# Designing a minibinder for a BrnT family toxin

The target is a bacterial BrnT family toxin with this sequence: MNFEWDEAKNRANIKKHGVSCNEAATIFADKNILSLPDEEHSEAEERWVSVGISKTLKVLFVAHLSLTPQNGGTIRIFSARKAEPDEERDYAASAVTPENRTA

The starting design is this 76-residue minibinder: ESFEEQVRRYENSPDARRTMELIAKRWKGKRARQRGASPAEVAALGLSPAERAEYEALYEKRRPLKVRRVEMAKQQ

Predicted starting complex, target first:
Amino acid sequence: MNFEWDEAKNRANIKKHGVSCNEAATIFADKNILSLPDEEHSEAEERWVSVGISKTLKVLFVAHLSLTPQNGGTIRIFSARKAEPDEERDYAASAVTPENRTA
Amino acid sequence: ESFEEQVRRYENSPDARRTMELIAKRWKGKRARQRGASPAEVAALGLSPAERAEYEALYEKRRPLKVRRVEMAKQQ
């Protein structure tokens, strides 16, 4: 899986939210990741929102594209921030795996 | 029934599917509010009071699975 982002947007995101796109990318290793389509912005390209735990143990809210197969499964990240409490709760409500899930 | 079988049964259950439907709907309402939609449109897209209560009930039904998974992790 490959990741990309605009570096100017990455710098703005760090200034605004304290979260880098590089850290945001790490949520995609979370087996319990919650992903939903963002229908309000997706007419030509499907936009997604994902909530997951980063490698630094933060629950992050990440806006991204899931690019088509011609891009070899690339995820383009637009923005990231810490998840709000209600979003964290949705993450907990949706995440069910056989093992290794926190309460 | 093993813990793994309980989780598989849940993942294939109407409860799991309904939970995802309610989350998607809650996010639609939230996003509509963020874009400045009318209160009527936000209410139509998001969770009704009955659906919010349903969400909470489904959440509470899952608590035993979450507790057992934490306990199993501690056994390592």

All structures and binding effects here are computed rather than measured, and they may be mistaken.

## Binder helix 4 and the target's acidic patch

What does V70->L do in binder helix 4?

It is predicted to be neutral, so the starting design stays. Neither valine nor the longer leucine keeps steady contact with the target, which suggests that the extra carbon has nothing to rest against in this pose.

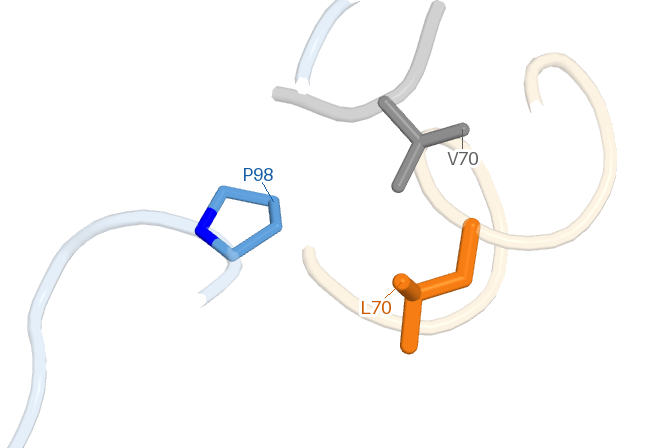
V70->L near target P98, with the old side chain in gray, the new one in orange and target residues in blue. Here and below, any dashes link polar atoms that lie close in one sampled model; a bond that most other predictions lack is treated as absent in the text.

How does the binder fare with K28->P + R69->L?

The variant ranks lower than the starting design and is dropped. Binder position 28, in helix 2, only grazes target E40 as either residue. In helix 4, R69 brushes target N32 and V96, whereas leucine has no lasting contact. The pose also shifts. Proline cannot donate a backbone hydrogen bond and may disturb helix 2, but the effects of the two substitutions cannot be separated.

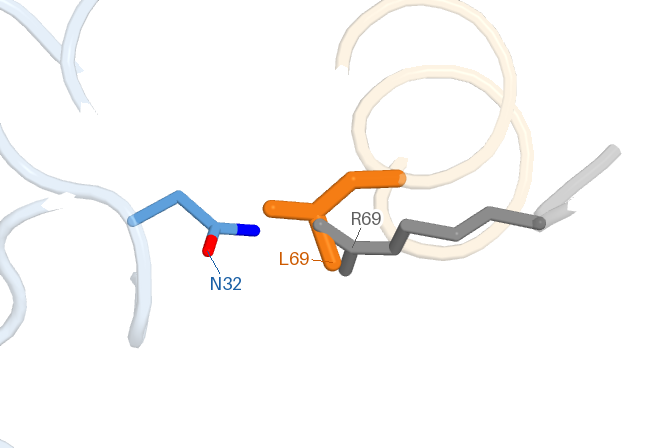
R69->L near target N32, with the old binder laid onto the new pose.

What happens with R26->N in helix 2?

The variant scores about level with the starting design, which is retained. Binder R26 lies against target D86 and forms salt bridges with D86 and D90, while the short, uncharged asparagine hardly reaches D90. Binder K30 also loses its salt bridge to target E84. New contacts may compensate, as binder Y55 meets target A93 and binder R69 hydrogen-bonds to target N32. Although arginine complements this acidic patch, its salt bridges appear dispensable here.

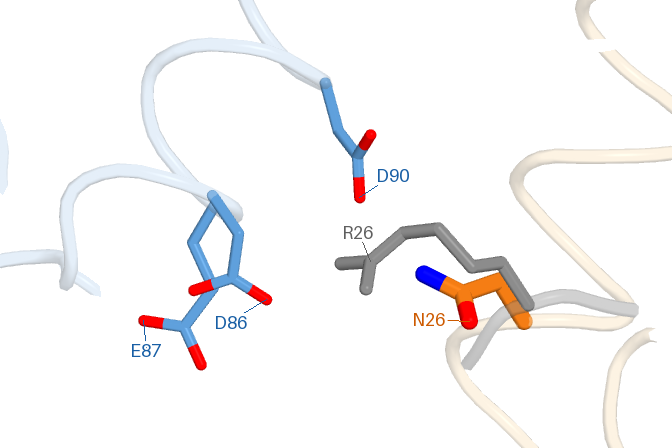
R26->N beside target D86, E87 and D90.

What is the effect of F3->L + Y55->F?

The modelled interface deteriorates sharply, and the pair is discarded. The variant cannot be placed reliably on the target, so its contacts are unknown. In the starting design, F3 in helix 1 has no steady target contact, while Y55 in helix 4 hydrogen-bonds to target D90. Phenylalanine lacks the hydroxyl for that bond, which is a plausible cause, though F3->L could also affect the binder's own fold.

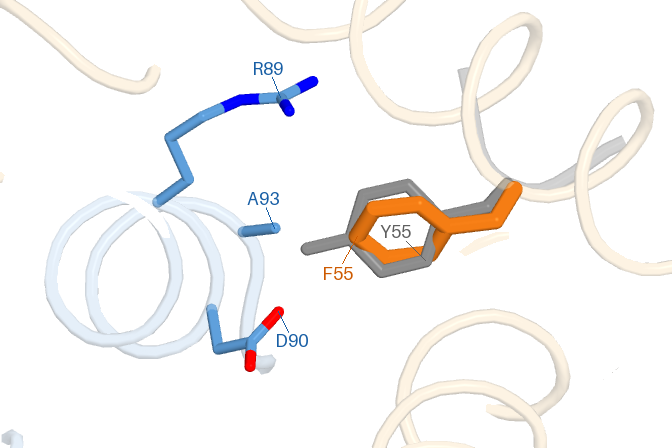
Y55->F with target R89, D90 and A93.

Where does R26->G + E56->H rank?

It ranks far lower than the starting design, with no trustworthy pose, and is set aside. The substitutions remove the charged groups that pair binder R26 with target D86 and D90, and binder E56, in helix 4, with target R89. Since asparagine is tolerated at 26, losing arginine alone is an unlikely explanation. Glycine may loosen helix 2, the bridge to R89 may matter, or both.

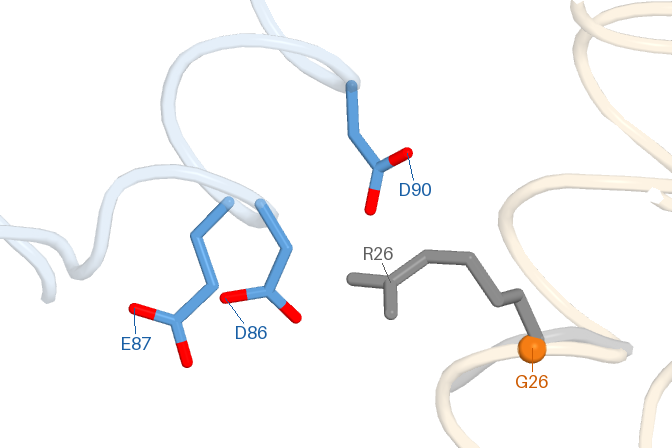
R26->G near target D86, E87 and D90, with the variant laid onto the earlier design's pose.

## The edges of the interface

What comes of R69->Y in helix 4?

The predicted effect is neutral, and the starting design remains in place. Arginine's glancing contacts with target N32 and V96 give way to a tyrosine resting on target P98. Aromatic rings often sit well against proline, but this contact brings no clear gain.

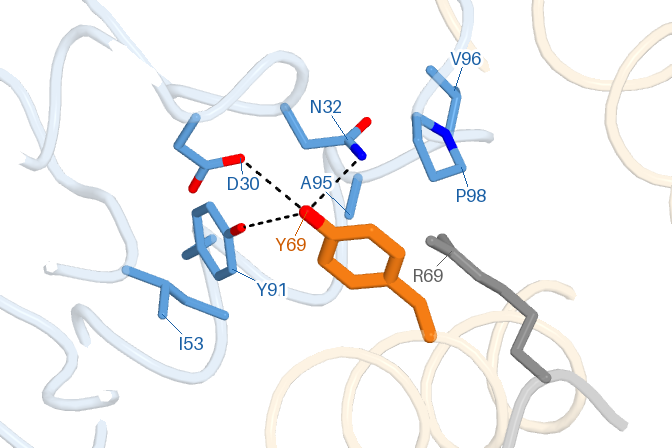
R69->Y among target N32, Y91, A95, V96 and P98.

How does E60->D, also in helix 4, compare?

It ranks alongside the starting design and is not adopted. Aspartate keeps the negative charge on a shorter side chain, and both residues only skim target R89, so little changes locally. Elsewhere, binder Y10 gains a hydrogen bond to the backbone of target A93, without evident benefit.

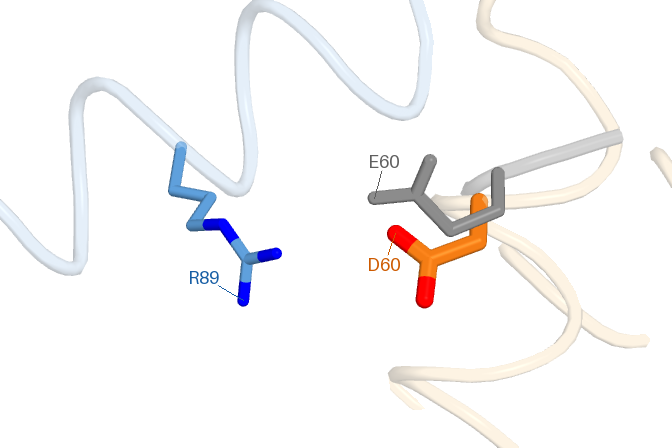
E60->D near target R89.

What does A24->S do in helix 2?

The variant scores above the starting design and becomes the best design so far. Alanine and serine both make only faint contact with target L36, and the added hydroxyl finds no hydrogen-bond partner on the target. Binder Q6 newly meets target P98, some way off, but the contacts do not really explain the gain.

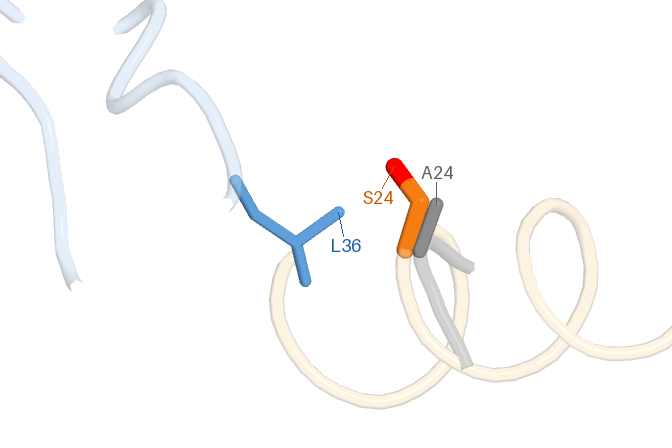
A24->S beside target L36.

What follows from A73->G near the end of helix 4?

The ranking is essentially unchanged, so the best design so far still carries only A24->S. Alanine's methyl group lightly touches target I53 and L57, and glycine has no steady contact. Binder F3 also leaves target K31 and V96, while binder R62 gains a hydrogen bond to the backbone of target A93. The methyl group seems to contribute little in this pose.

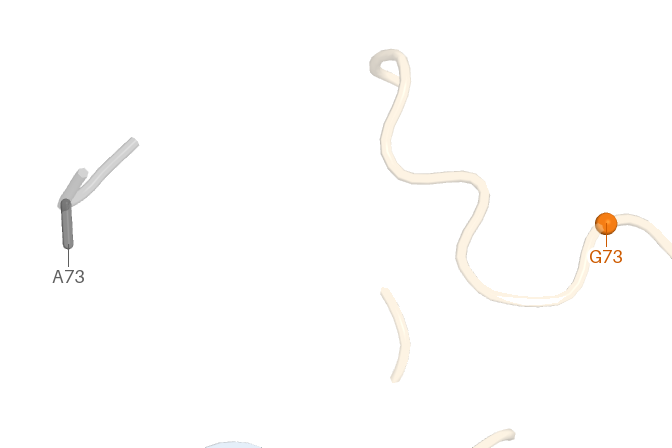
A73->G, with no target residue close enough to be drawn.

## The target's strands and the helix beside them

How does M20->Y + K66->L affect the design?

The modelled interface improves, and both substitutions join A24->S in the best design so far. In helix 2, binder M20 contacts target L34. Tyrosine extends across L34, L36 and R101 and hydrogen-bonds to the backbone of target S35, a fitting arrangement for a broad ring with a polar tip.

In helix 4, binder L66 keeps the lysine's contacts with target A92 and A93 but gives up its hydrogen bond to the A93 backbone. A nonpolar side chain plausibly suits these alanines. The pose shifts too: binder Y10 and I23 engage target A93, while binder F3 comes away from the target. Neither substitution can be credited alone.

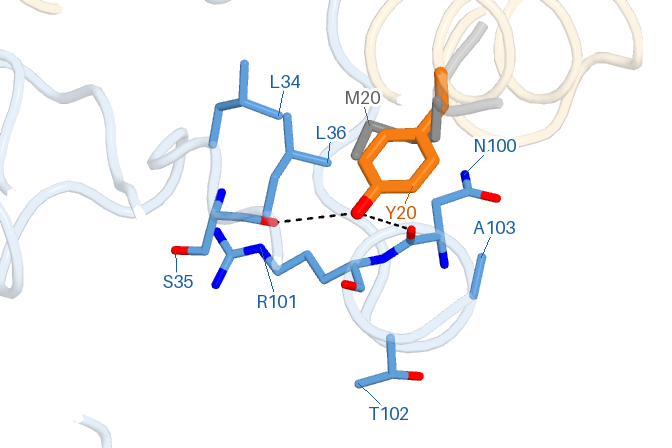
M20->Y with target L34, S35, L36 and R101.

What about K30->R + Y59->F?

This pair is predicted to be deleterious and is not kept. Binder K30, in helix 2, forms salt bridges with target E84, D86 and E87. Arginine holds D86 and E87 but loses E84 and comes close to the positive charge of target R81. In helix 4, binder F59 preserves the tyrosine's contact with target R89 and adds A93. The poorer charge arrangement at 30 is a possible cause, although the missing hydroxyl at 59 could contribute.

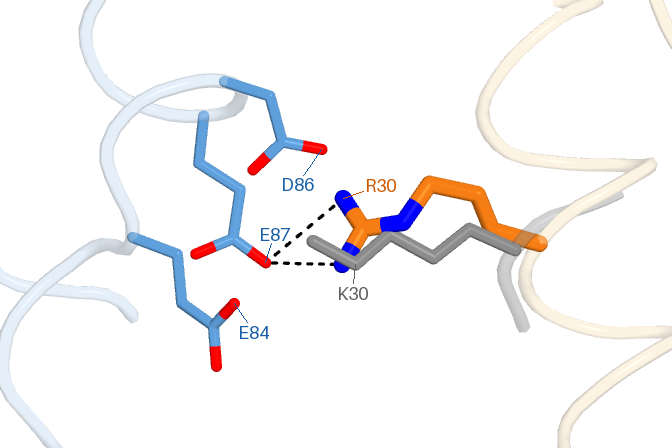
K30->R beside target E84, D86 and E87.

What does L66->F bring to helix 4?

The variant scores far below the best design so far, so leucine stays. Leucine lies against target A92 and A93, whereas phenylalanine keeps only A92 and the pose moves. Binder I23 loses target A93, binder R69 loses its hydrogen bond to the backbone of target A92, and binder V70 loses target Y91. Some contacts form elsewhere, including a salt bridge from binder E4 to target K31. Still, the rigid ring appears too bulky for a site that accepts both lysine and leucine.

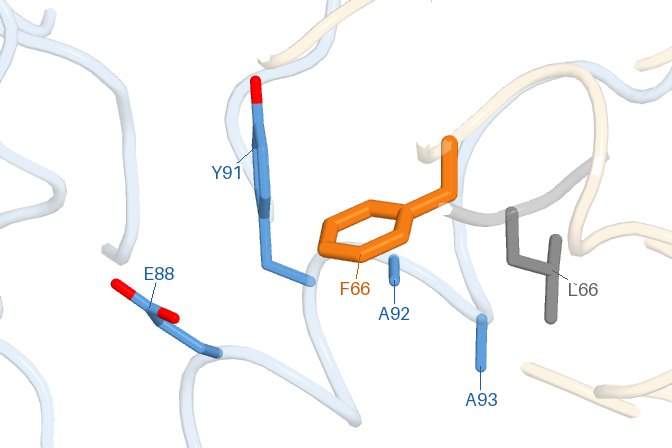
L66->F with target E88, Y91, A92 and A93.

How does R26->Y + V70->I turn out?

It ranks far lower than the best design so far and is rejected, with no dependable pose to inspect. Tyrosine replaces the binder arginine that bridges target D86 and D90, and isoleucine enlarges a valine that now contacts target Y91 and A92. Because R26->N is neutral in the starting design, a poorly fitting ring may matter more than the lost charge. Isoleucine could equally be responsible.

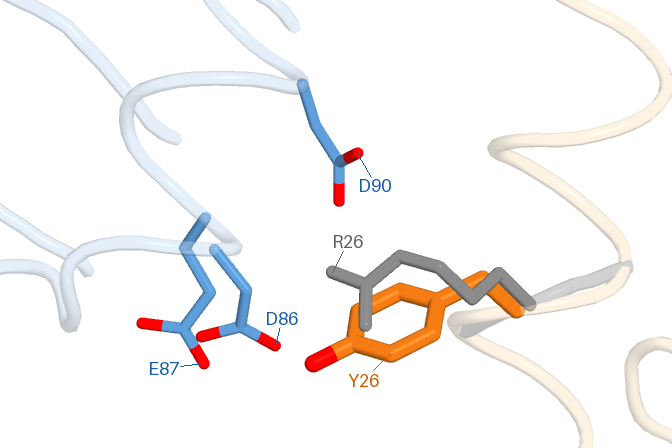
R26->Y near target D86, E87 and D90, with the variant laid onto the earlier design's pose.

What does V70->L do in this background?

It is predicted to be beneficial and is carried forward with A24->S, M20->Y and K66->L. Binder V70 contacts target Y91 and A92, and leucine keeps Y91 while trading A92 for E88. Further along helix 4, binder A73 settles against target I53 and binder K74 against target V59, although binder L66 loses target A92. The same substitution is neutral in the starting design, where position 70 has no steady contact. Leucine's reach probably helps only once this part of the helix sits against the target.

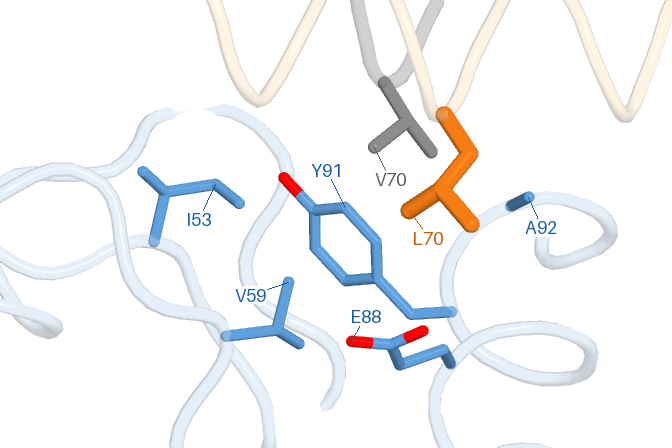
V70->L among target I53, V59, E88, Y91 and A92.

## Binder helices 1 and 2

What is the result of R17->M + K30->R in helix 2?

The variant scores below the best design so far and is left behind. Binder R17 scarcely reaches target N100, while methionine lies against target R101. At binder position 30, arginine again bridges target D86 and E87 but misses E84, and binder L70 loses target Y91. Both variants containing K30->R rank lower, which points toward lysine as the better fit, though neither isolates the substitution.

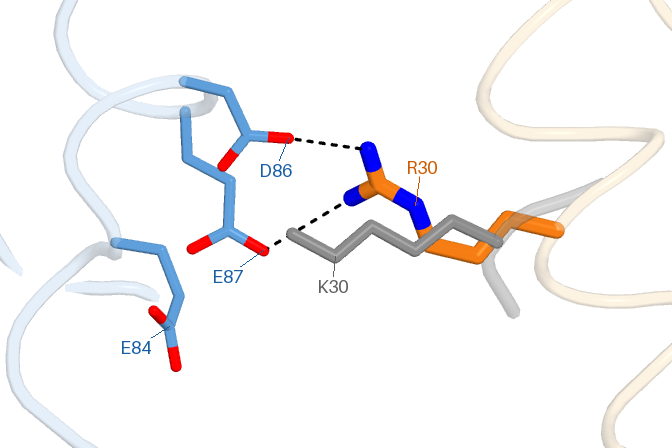
K30->R near target E84, D86 and E87.

What changes with E11->Q + Y20->E?

The variant ranks about even with the best design so far, which stays as it is. In helix 1, binder Q11 keeps the glutamate's contact with target A95 and adds T97. Binder position 20 changes partners: tyrosine covers target L34 and L36, whereas glutamate hydrogen-bonds to target S94 and the backbone of A95. Binder W27 also loses target L34 and gains E87. The new polar contacts may offset the lost nonpolar ones, so an aromatic residue at 20 is apparently not the only option.

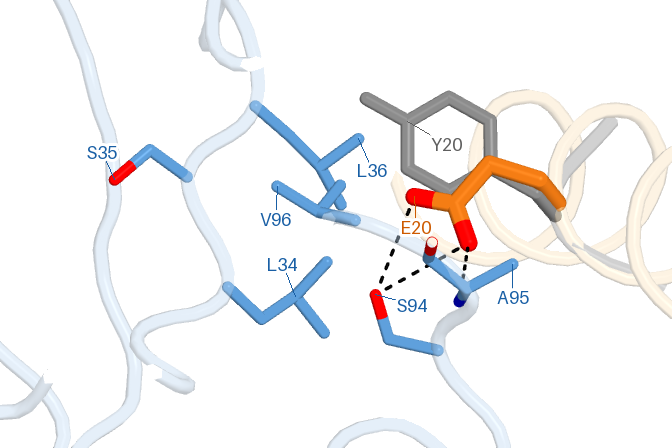
Y20->E with target L34, L36, S94 and A95.

## The interface as a whole

The best design overall carries M20->Y + A24->S + K66->L + V70->L. It ranks far higher than the starting design, and its interface is predicted with confidence.

Its sequence is: ESFEEQVRRYENSPDARRTYELISKRWKGKRARQRGASPAEVAALGLSPAERAEYEALYEKRRPLLVRRLEMAKQQ

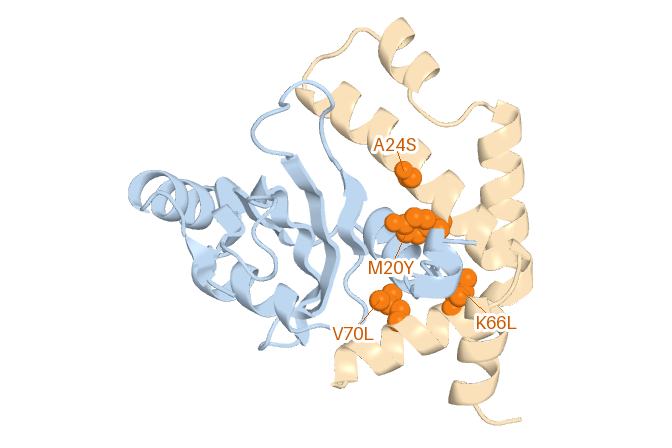
The final complex, with the target in pale blue, the binder in pale orange and side chains that differ from the start as orange spheres.

What do the predictions favor in a binder for this target?

They favor nonpolar cover for the target's strands. Binder W27 spans target L34, L36, V49, V51 and F61 and hydrogen-bonds to D90, though it is never substituted here. Beside it, binder Y20 covers target L34 and L36, with glutamate an alternative when paired with Q11. Serine is favored over alanine at binder position 24, for unclear reasons.

Along the target helix, the models favor medium-sized aliphatic side chains: binder I23 and L66 against target A93, and binder L70 against target E88 and Y91. Leucine at 70 helps in the design that already has Y20, S24 and L66.

Complementary polar groups surround these contacts. Binder K30 meets target E84, D86 and E87, binder R31 and R35 pair with target D38, binder E56 with target R89, and binder K74 with target E88. Binder Y55 hydrogen-bonds to target D90. Binder R26 also pairs with the acidic patch, although asparagine is tolerated there in the starting design.

The clearest thing to avoid is phenylalanine at binder position 66. The predictions also argue for caution with arginine at 30, proline at 28, glycine or tyrosine at 26, isoleucine at 70, and removal of the Y55 hydroxyl or the E56 charge, but each of these warnings rests on paired substitutions.